User: What is the target, and where does the antibody sit on it?

Advisor: It is an archaeal DUF2203 domain-containing protein, or possibly one domain of it. The site is mostly helical, mixing charged and hydrophobic side chains, with a loop alongside. Structures and binding effects here are all computational predictions, with no experimental measurements behind them.

User: Here is the target sequence: MKKRYFTLEEAENLLPEISIKLNKLIRISKAIQLFNKVEIDYEDEFEFITQEINSRKSSHKLYYEFYALLEEVLNYGAIVKDLNFGLVDFYSKHNNKEIFLCWQLGENKIKYWHESDSGYDERKPIELLNKA

And the starting antibody Fv: VH: EVQLQESGPSLVKPSQTLSLTCSVTGDSKDYDSWSWIRKFPGNKLEYMGYILFEDVTFYHPSLKSRISITRDTSKNQYYLQLNSVTTEDTATYYCASEDSFVWGAGTTVTVSS VL: DIVLTQSPATLSVTPGDSVSLSCRASQSVRSILHWYQQKSHESPRLLIKYASMLASGIPSRFSGSGSGTDFTLSINSVETEDFGMYFCQQAYGLFVTFGGGTKLEIK

Predicted complex (target, then binder):
Amino acid sequence: MKKRYFTLEEAENLLPEISIKLNKLIRISKAIQLFNKVEIDYEDEFEFITQEINSRKSSHKLYYEFYALLEEVLNYGAIVKDLNFGLVDFYSKHNNKEIFLCWQLGENKIKYWHESDSGYDERKPIELLNKA
Amino acid sequence: EVQLQESGPSLVKPSQTLSLTCSVTGDSKDYDSWSWIRKFPGNKLEYMGYILFEDVTFYHPSLKSRISITRDTSKNQYYLQLNSVTTEDTATYYCASEDSFVWGAGTTVTVSS
Amino acid sequence: DIVLTQSPATLSVTPGDSVSLSCRASQSVRSILHWYQQKSHESPRLLIKYASMLASGIPSRFSGSGSGTDFTLSINSVETEDFGMYFCQQAYGLFVTFGGGTKLEIK
Repeated sequence: MKKRYFTLEEAENLLPEISIKLNKLIRISKAIQLFNKVEIDYEDEFEFITQEINSRKSSHKLYYEFYALLEEVLNYGAIVKDLNFGLVDFYSKHNNKEIFLCWQLGENKIKYWHESDSGYDERKPIELLNKA
Repeated sequence: EVQLQESGPSLVKPSQTLSLTCSVTGDSKDYDSWSWIRKFPGNKLEYMGYILFEDVTFYHPSLKSRISITRDTSKNQYYLQLNSVTTEDTATYYCASEDSFVWGAGTTVTVSS
Repeated sequence: DIVLTQSPATLSVTPGDSVSLSCRASQSVRSILHWYQQKSHESPRLLIKYASMLASGIPSRFSGSGSGTDFTLSINSVETEDFGMYFCQQAYGLFVTFGGGTKLEIK
């Protein structure tokens, strides 16, 4: 896959689809976490081994679906920076410099950007990109 | 658009098993996560559990010894079983889509002698 | 379990008033907090997802804000169809929980 640079409009057009996929990623991540924390007490060895096999099979299915879905998001050109925070960056350019358009799950449009060597805490309002 | 409707008995005796069905209609081809929630008298909501693709289930620990969530993909139906009910299980029961946040209409179940 | 505390329990207003409903979490839920409306004899209806995203078909007079532990649902110029119960829900923790609700009623 190739690195893609987005205009603001191009990135915003993807937000509805990315939001759906992020929601599902978060839900799958929580299911994996819950499977790893559940302990079951069984009276015999055969029942214990059977449940361990089934639990491990379910866990592998969840991991497969998680990474398959994460790959779908990456194939849009969107970079998931922090899944639990819902943070996504898009490569863009401003005055021939590489920047990131910065979006967080729950925001209905992209309001911020940051330079390639900074992050979320140093985000700047998108309106600054309209100035010469 | 997806629509959900719960069905089952409105009255169940203590110590019996409560069995409810959630029927799903509309466009659900991309949906694979379904939950059961109940609302007690006094407006308290409890998330009971959910079922994912490949019949992976998760249950709230307070219910895990009594609850079973299953599905029949060919009928597009999801089932709740709650064993050994008491009067404290009296509630309105909802099924919901975790993918779309849509809830069914709800069915009120009274547990009484 | 993460406890969600909604306040006030009851809010009496006249149509046309603007109101804010509070939901506070016992620990951070980041932005994974949803708001539902439930009118008498109806199922819950999603209003806001992920703290601030307006659900499809919901009027723009509804808005949500907050992150972490403090969240607000705002209704700008309440209409008569807005009266009913409002619930917040968190889905960040291992176990989904709901707030106790706020009843919005006509003054």

I number each chain sequentially, with H: for heavy, L: for light and no prefix for the target. What does leucine in place of L:Ile32, in CDR-L1, do?

Advisor: The candidate is about level with the start by the score. Isoleucine packs against Ile26, whereas leucine only grazes Leu105. The two are alike in size and hydrophobicity, which may explain the tolerance. The start remains the working design.

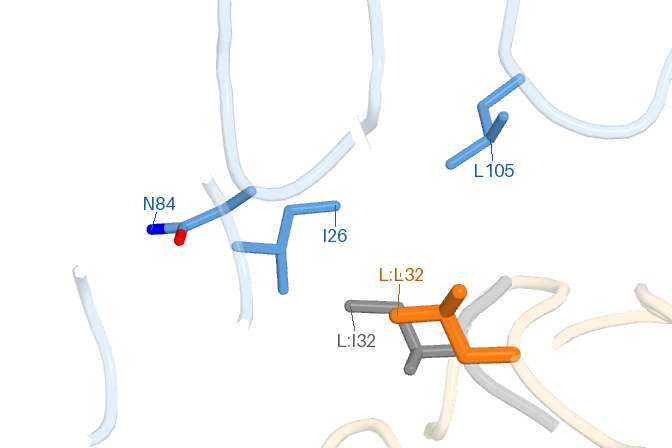
Leucine in place of L:Ile32 near Ile26, Asn84 and Leu105, with the old side chain gray, the new one orange and target residues blue. The close-ups each come from a single predicted structure, whose polar contacts are dashed; the text goes by what most predictions agree on, which may be fewer bonds.

User: How about asparagine in place of H:Ser33, tyrosine in place of both L:Ser31 and L:Ser52, and tryptophan in place of L:Gly93?

Advisor: That combination is far inferior by the score. Originally H:Ser33 rests against Arg27, L:Ser52 hydrogen-bonds to the Gly106 backbone, and L:Ser31 and L:Gly93 lie at the fringe of contact. The candidate cannot be placed reliably. Three new aromatic side chains may crowd the interface, but no single swap can be blamed.

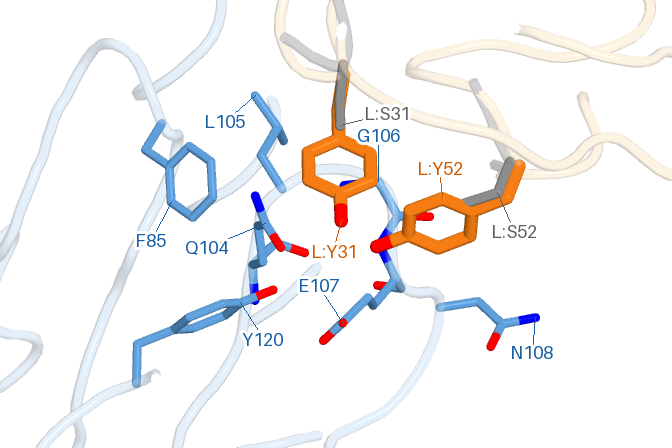
Tyrosines in place of L:Ser31 and L:Ser52, laid onto the earlier pose beside Gln104 through Asn108.

User: And just asparagine in place of L:Ser52, in CDR-L2?

Advisor: By the score, it is inferior. The hydrogen bond to the Gly106 backbone fades to a faint touch, although H:Asp32 gains contact with Lys24. The longer amide probably cannot reproduce the geometry of serine's hydroxyl, so serine stays.

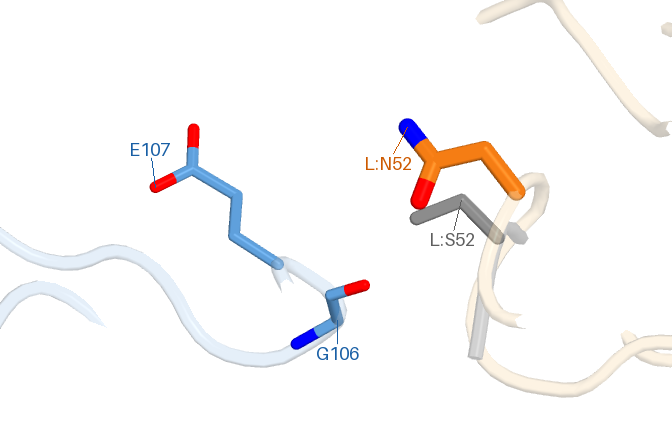
Asparagine in place of L:Ser52, beside Gly106 and Glu107.

User: What about threonine in place of H:Phe53 and L:Ser31, isoleucine in place of H:Val56, and arginine in place of L:Tyr50?

Advisor: This candidate is inferior by the score. In the working design, H:Phe53 lies against Ile28, Leu62 and Glu65, H:Val56 meets Phe35, and L:Tyr50 touches Leu105 and hydrogen-bonds to Asn23. With no trustworthy pose afterward, the cause stays unresolved.

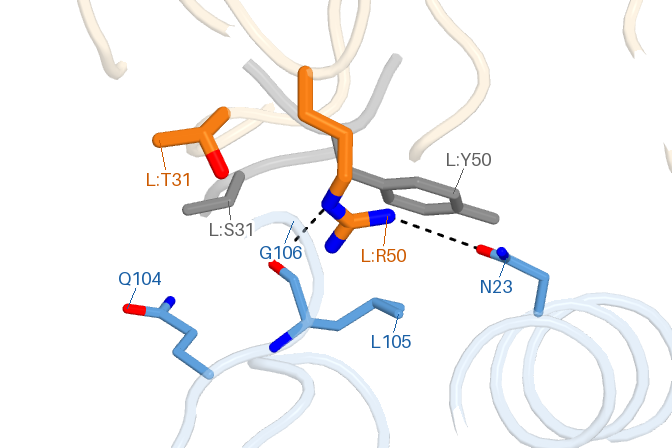
Arginine in place of L:Tyr50 and threonine in place of L:Ser31, with Asn23, Gln104, Leu105 and Gly106.

User: What happens with aspartate in place of L:Gly93, in CDR-L3?

Advisor: It is superior by the score and becomes the working design. Glycine only brushes Lys30, while aspartate makes a backbone hydrogen bond with Arg27, and the pose shifts. H:Tyr50 now hydrogen-bonds to Arg27, and H:Asp99 forms a salt bridge with Lys24, though H:Glu98 loses Arg27 and L:Tyr50 its bond to Asn23. An acid plausibly suits this basic helix, but the gain may come from the whole rearrangement.

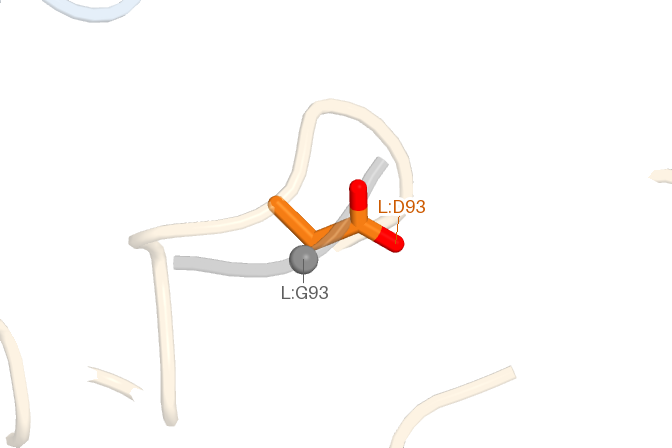
Aspartate in place of L:Gly93, with the old binder laid onto the new pose and no target residue close enough to draw.

User: Suppose we put isoleucine in place of H:Phe53 and L:Ala91, histidine in place of L:Asp93, and methionine in place of L:Leu94?

Advisor: The result is far inferior by the score. Beforehand, L:Ala91 and L:Asp93 make backbone hydrogen bonds with Arg27, and L:Leu94 nestles against Lys30, Ala31 and Leu34. Changing three CDR-L3 residues may disturb that fit, but the new pose is too uncertain to tell.

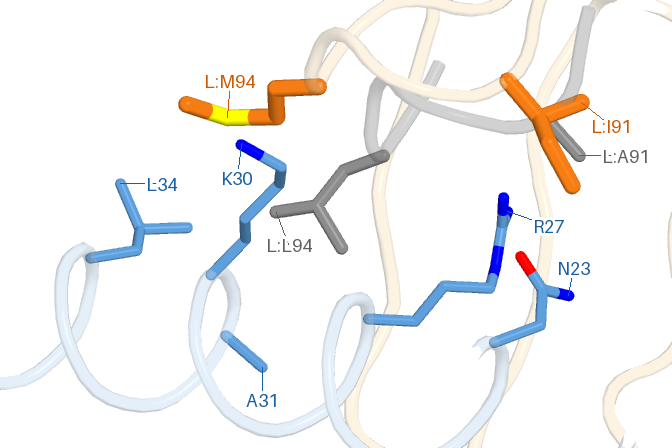
Methionine in place of L:Leu94 and isoleucine in place of L:Ala91, along Asn23, Arg27, Lys30, Ala31 and Leu34.

User: How does tyrosine fare in place of L:Ile32?

Advisor: By the score it is far inferior. Tyrosine keeps the Leu105 contact, adds Ile26 and hydrogen-bonds to the Leu83 backbone. However, H:Tyr50 and L:Ala91 lose their bonds to Arg27, and L:Tyr50 leaves Ser19. Since leucine is tolerated here, the larger ring probably gains its contacts at the expense of its neighbors' fit.

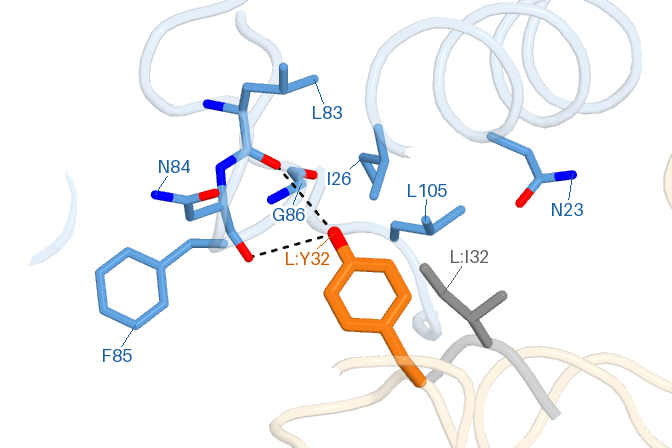
Tyrosine in place of L:Ile32, among Ile26, Leu83, Phe85 and Leu105.

User: And arginine in place of H:Tyr31, in CDR-H1?

Advisor: This swap is superior by the score, so it carries forward. Tyrosine has no stable contact, but arginine forms salt bridges with Glu65 and Glu72 and a backbone hydrogen bond with Lys24. Its long, positive side chain seems well matched to that acidic pair. H:Ser33 also bonds to Lys24, while H:Asp32 loses its salt bridge there, and L:Ala91 and L:Asp93 their bonds to Arg27.

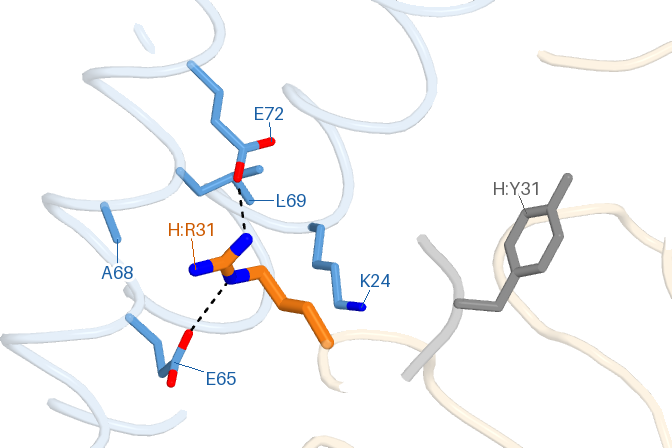
Arginine in place of H:Tyr31 near Lys24, Glu65 and Glu72, with the old binder laid onto the new pose.

User: What does glutamate do in place of L:Ser31, in CDR-L1?

Advisor: It makes the design far inferior by the score. Serine skims Leu105 and Gly106. Glutamate presses against Gly106 without finding a charge partner, and L:Ser52 loses its backbone bonds to Gly106 and Asn108. The larger, charged side chain may unsettle the fit against this loop.

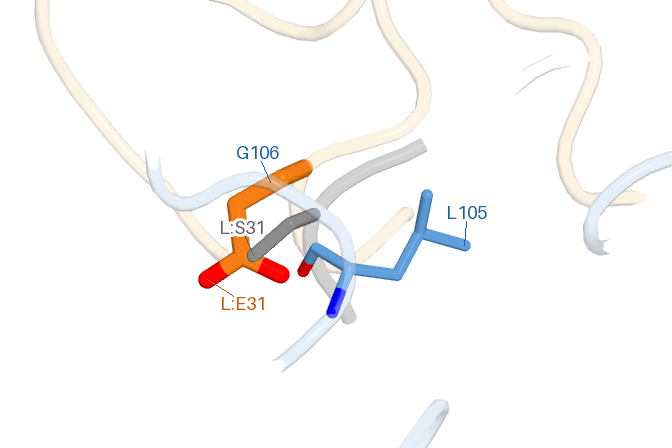
Glutamate in place of L:Ser31, next to Leu105 and Gly106.

User: And glutamate in place of L:Tyr92, in CDR-L3?

Advisor: That candidate is far inferior by the score. Tyrosine lies against Lys30, and glutamate replaces that packing with a salt bridge and a backbone hydrogen bond. Meanwhile L:Arg30 loses Phe85, L:Ile32 loses Asn23, and L:Ser52 its bond to Asn108. An exposed charge pair may be poor compensation for the ring and the surrounding contacts.

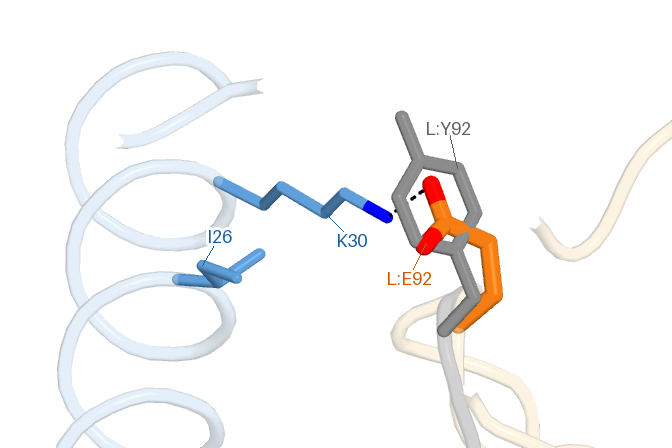
Glutamate in place of L:Tyr92, beside Ile26 and Lys30.

User: What about alanine in place of H:Ser33, histidine in place of H:Phe53, asparagine in place of H:Asp99, and glutamate in place of L:Leu94?

Advisor: Together they are far inferior by the score. Lys24 loses its hydrogen bond with H:Ser33, and its salt bridge with H:Asp99 becomes a hydrogen bond. Histidine scarcely reaches Glu65, and glutamate keeps only Leu34 of leucine's partners. H:Asp30 pairs with Lys21 but also nears the like-charged Glu17 and Glu72. Any of these could contribute.

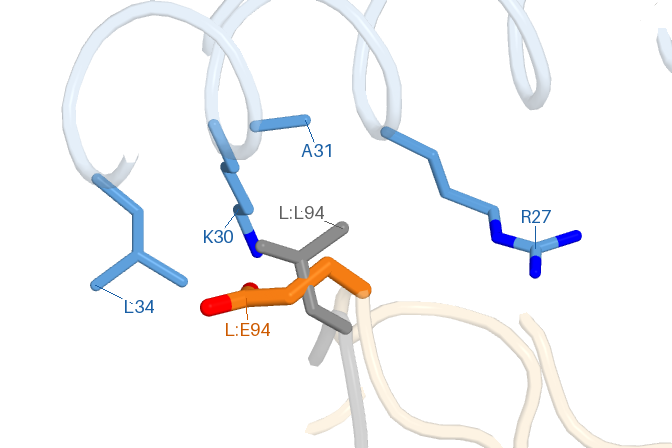
Glutamate in place of L:Leu94, facing Arg27, Lys30, Ala31 and Leu34.

User: Does leucine in place of L:Arg30, in CDR-L1, matter?

Advisor: The score is essentially unchanged, so the working design keeps arginine. Arginine hydrogen-bonds to the Asn84 backbone and leans on Phe85, while leucine just brushes those two and Ile26. These contacts appear to contribute little.

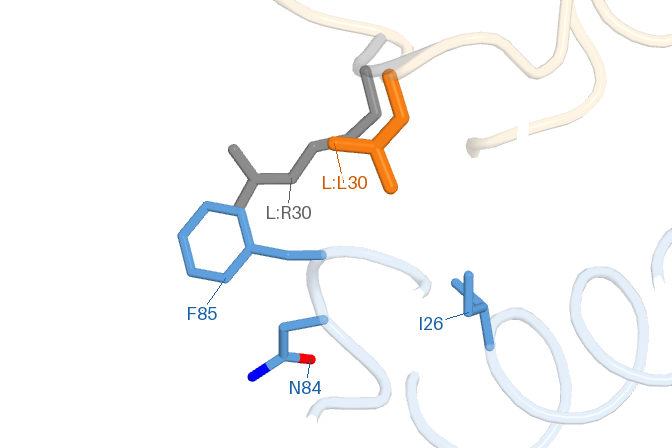
Leucine in place of L:Arg30, near Ile26, Asn84 and Phe85.

User: How about methionine in place of H:Leu52, serine in place of H:Phe53 and L:Tyr92, and threonine in place of L:Ser52?

Advisor: By the score, this set is inferior. Methionine trades Lys24 for Ile28 and Glu65. The serines replace aromatic packing with hydrogen bonds, H:Ser53 to Glu65 and L:Ser92 through backbone to Lys30. Threonine holds Gly106 but releases Asn108. Reduced packing could be responsible, though the swaps cannot be separated.

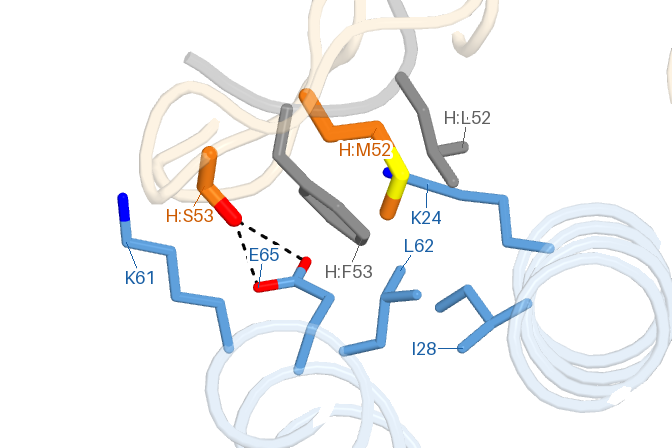
Serine in place of H:Phe53 and methionine in place of H:Leu52, with Lys24, Ile28, Leu62 and Glu65.

User: And alanine in place of H:Phe53 and H:Thr57, leucine in place of H:Glu54, and threonine in place of L:Ala91?

Advisor: This candidate is superior by the score and becomes the working design. In CDR-H2, H:Ala53 gives up nearly all the ring's contacts, while H:Leu54 exchanges a salt bridge with Lys61 for packing against Lys61 and Tyr64. H:57 makes no lasting contact either way. L:Thr91 turns a light touch on Asn23 into hydrogen bonds. Elsewhere, H:Arg31 settles against Glu65 and Leu69, and H:Tyr47 bonds to Arg27. The credit belongs to the set.

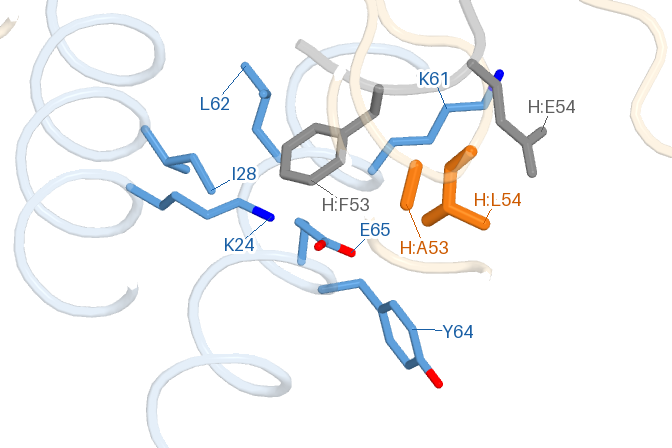
Alanine in place of H:Phe53 and leucine in place of H:Glu54, by Lys61, Leu62, Tyr64 and Glu65.

User: Which design is best overall?

Advisor: That last one, which is far superior to the start by the score and has a confidently predicted interface. It carries H:Arg31, H:Ala53, H:Leu54, H:Ala57, L:Thr91 and L:Asp93.

Its sequence: VH: EVQLQESGPSLVKPSQTLSLTCSVTGDSKDRDSWSWIRKFPGNKLEYMGYILALDVAFYHPSLKSRISITRDTSKNQYYLQLNSVTTEDTATYYCASEDSFVWGAGTTVTVSS VL: DIVLTQSPATLSVTPGDSVSLSCRASQSVRSILHWYQQKSHESPRLLIKYASMLASGIPSRFSGSGSGTDFTLSINSVETEDFGMYFCQQTYDLFVTFGGGTKLEIK

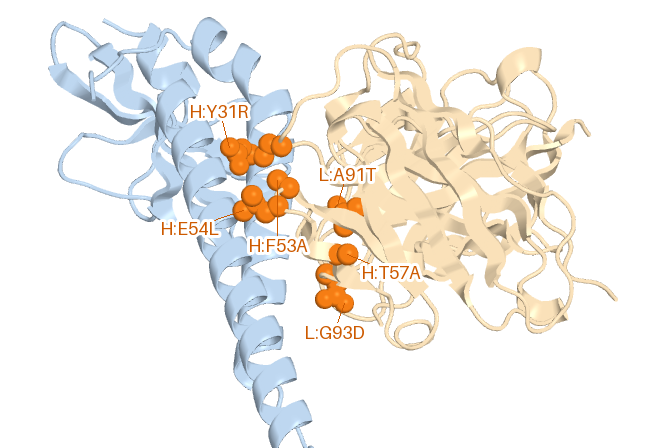
The final complex, with the target pale blue, the binder pale orange and side chains that differ from the start as orange spheres.

User: What does this target want from a binder?

Advisor: The predictions favor arginine at H:31 for Glu65 and Glu72, and aspartate at L:93 near Arg27, each supported by a single swap. In the final model, the acids H:Glu98 and H:Asp99 pair with Arg27 and Lys24, and L:Tyr50 and L:Thr91 hydrogen-bond to Asn23. Hydrophobic packing comes from H:Leu54 on Lys61 and Tyr64, H:Phe58 on Ala31, Phe35 and Leu62, and L:Leu94 on Ala31.

They also favor serine at L:52 for the Gly106 backbone, a medium aliphatic side chain at L:32, and tyrosine at L:92 against Lys30. L:30 looks tolerant, and H:53 can do without its ring in the right company. Avoid tyrosine at L:32, asparagine at L:52, and glutamate at L:31 or L:92. A new hydrogen bond or salt bridge does not ensure better predicted binding when neighboring contacts are lost.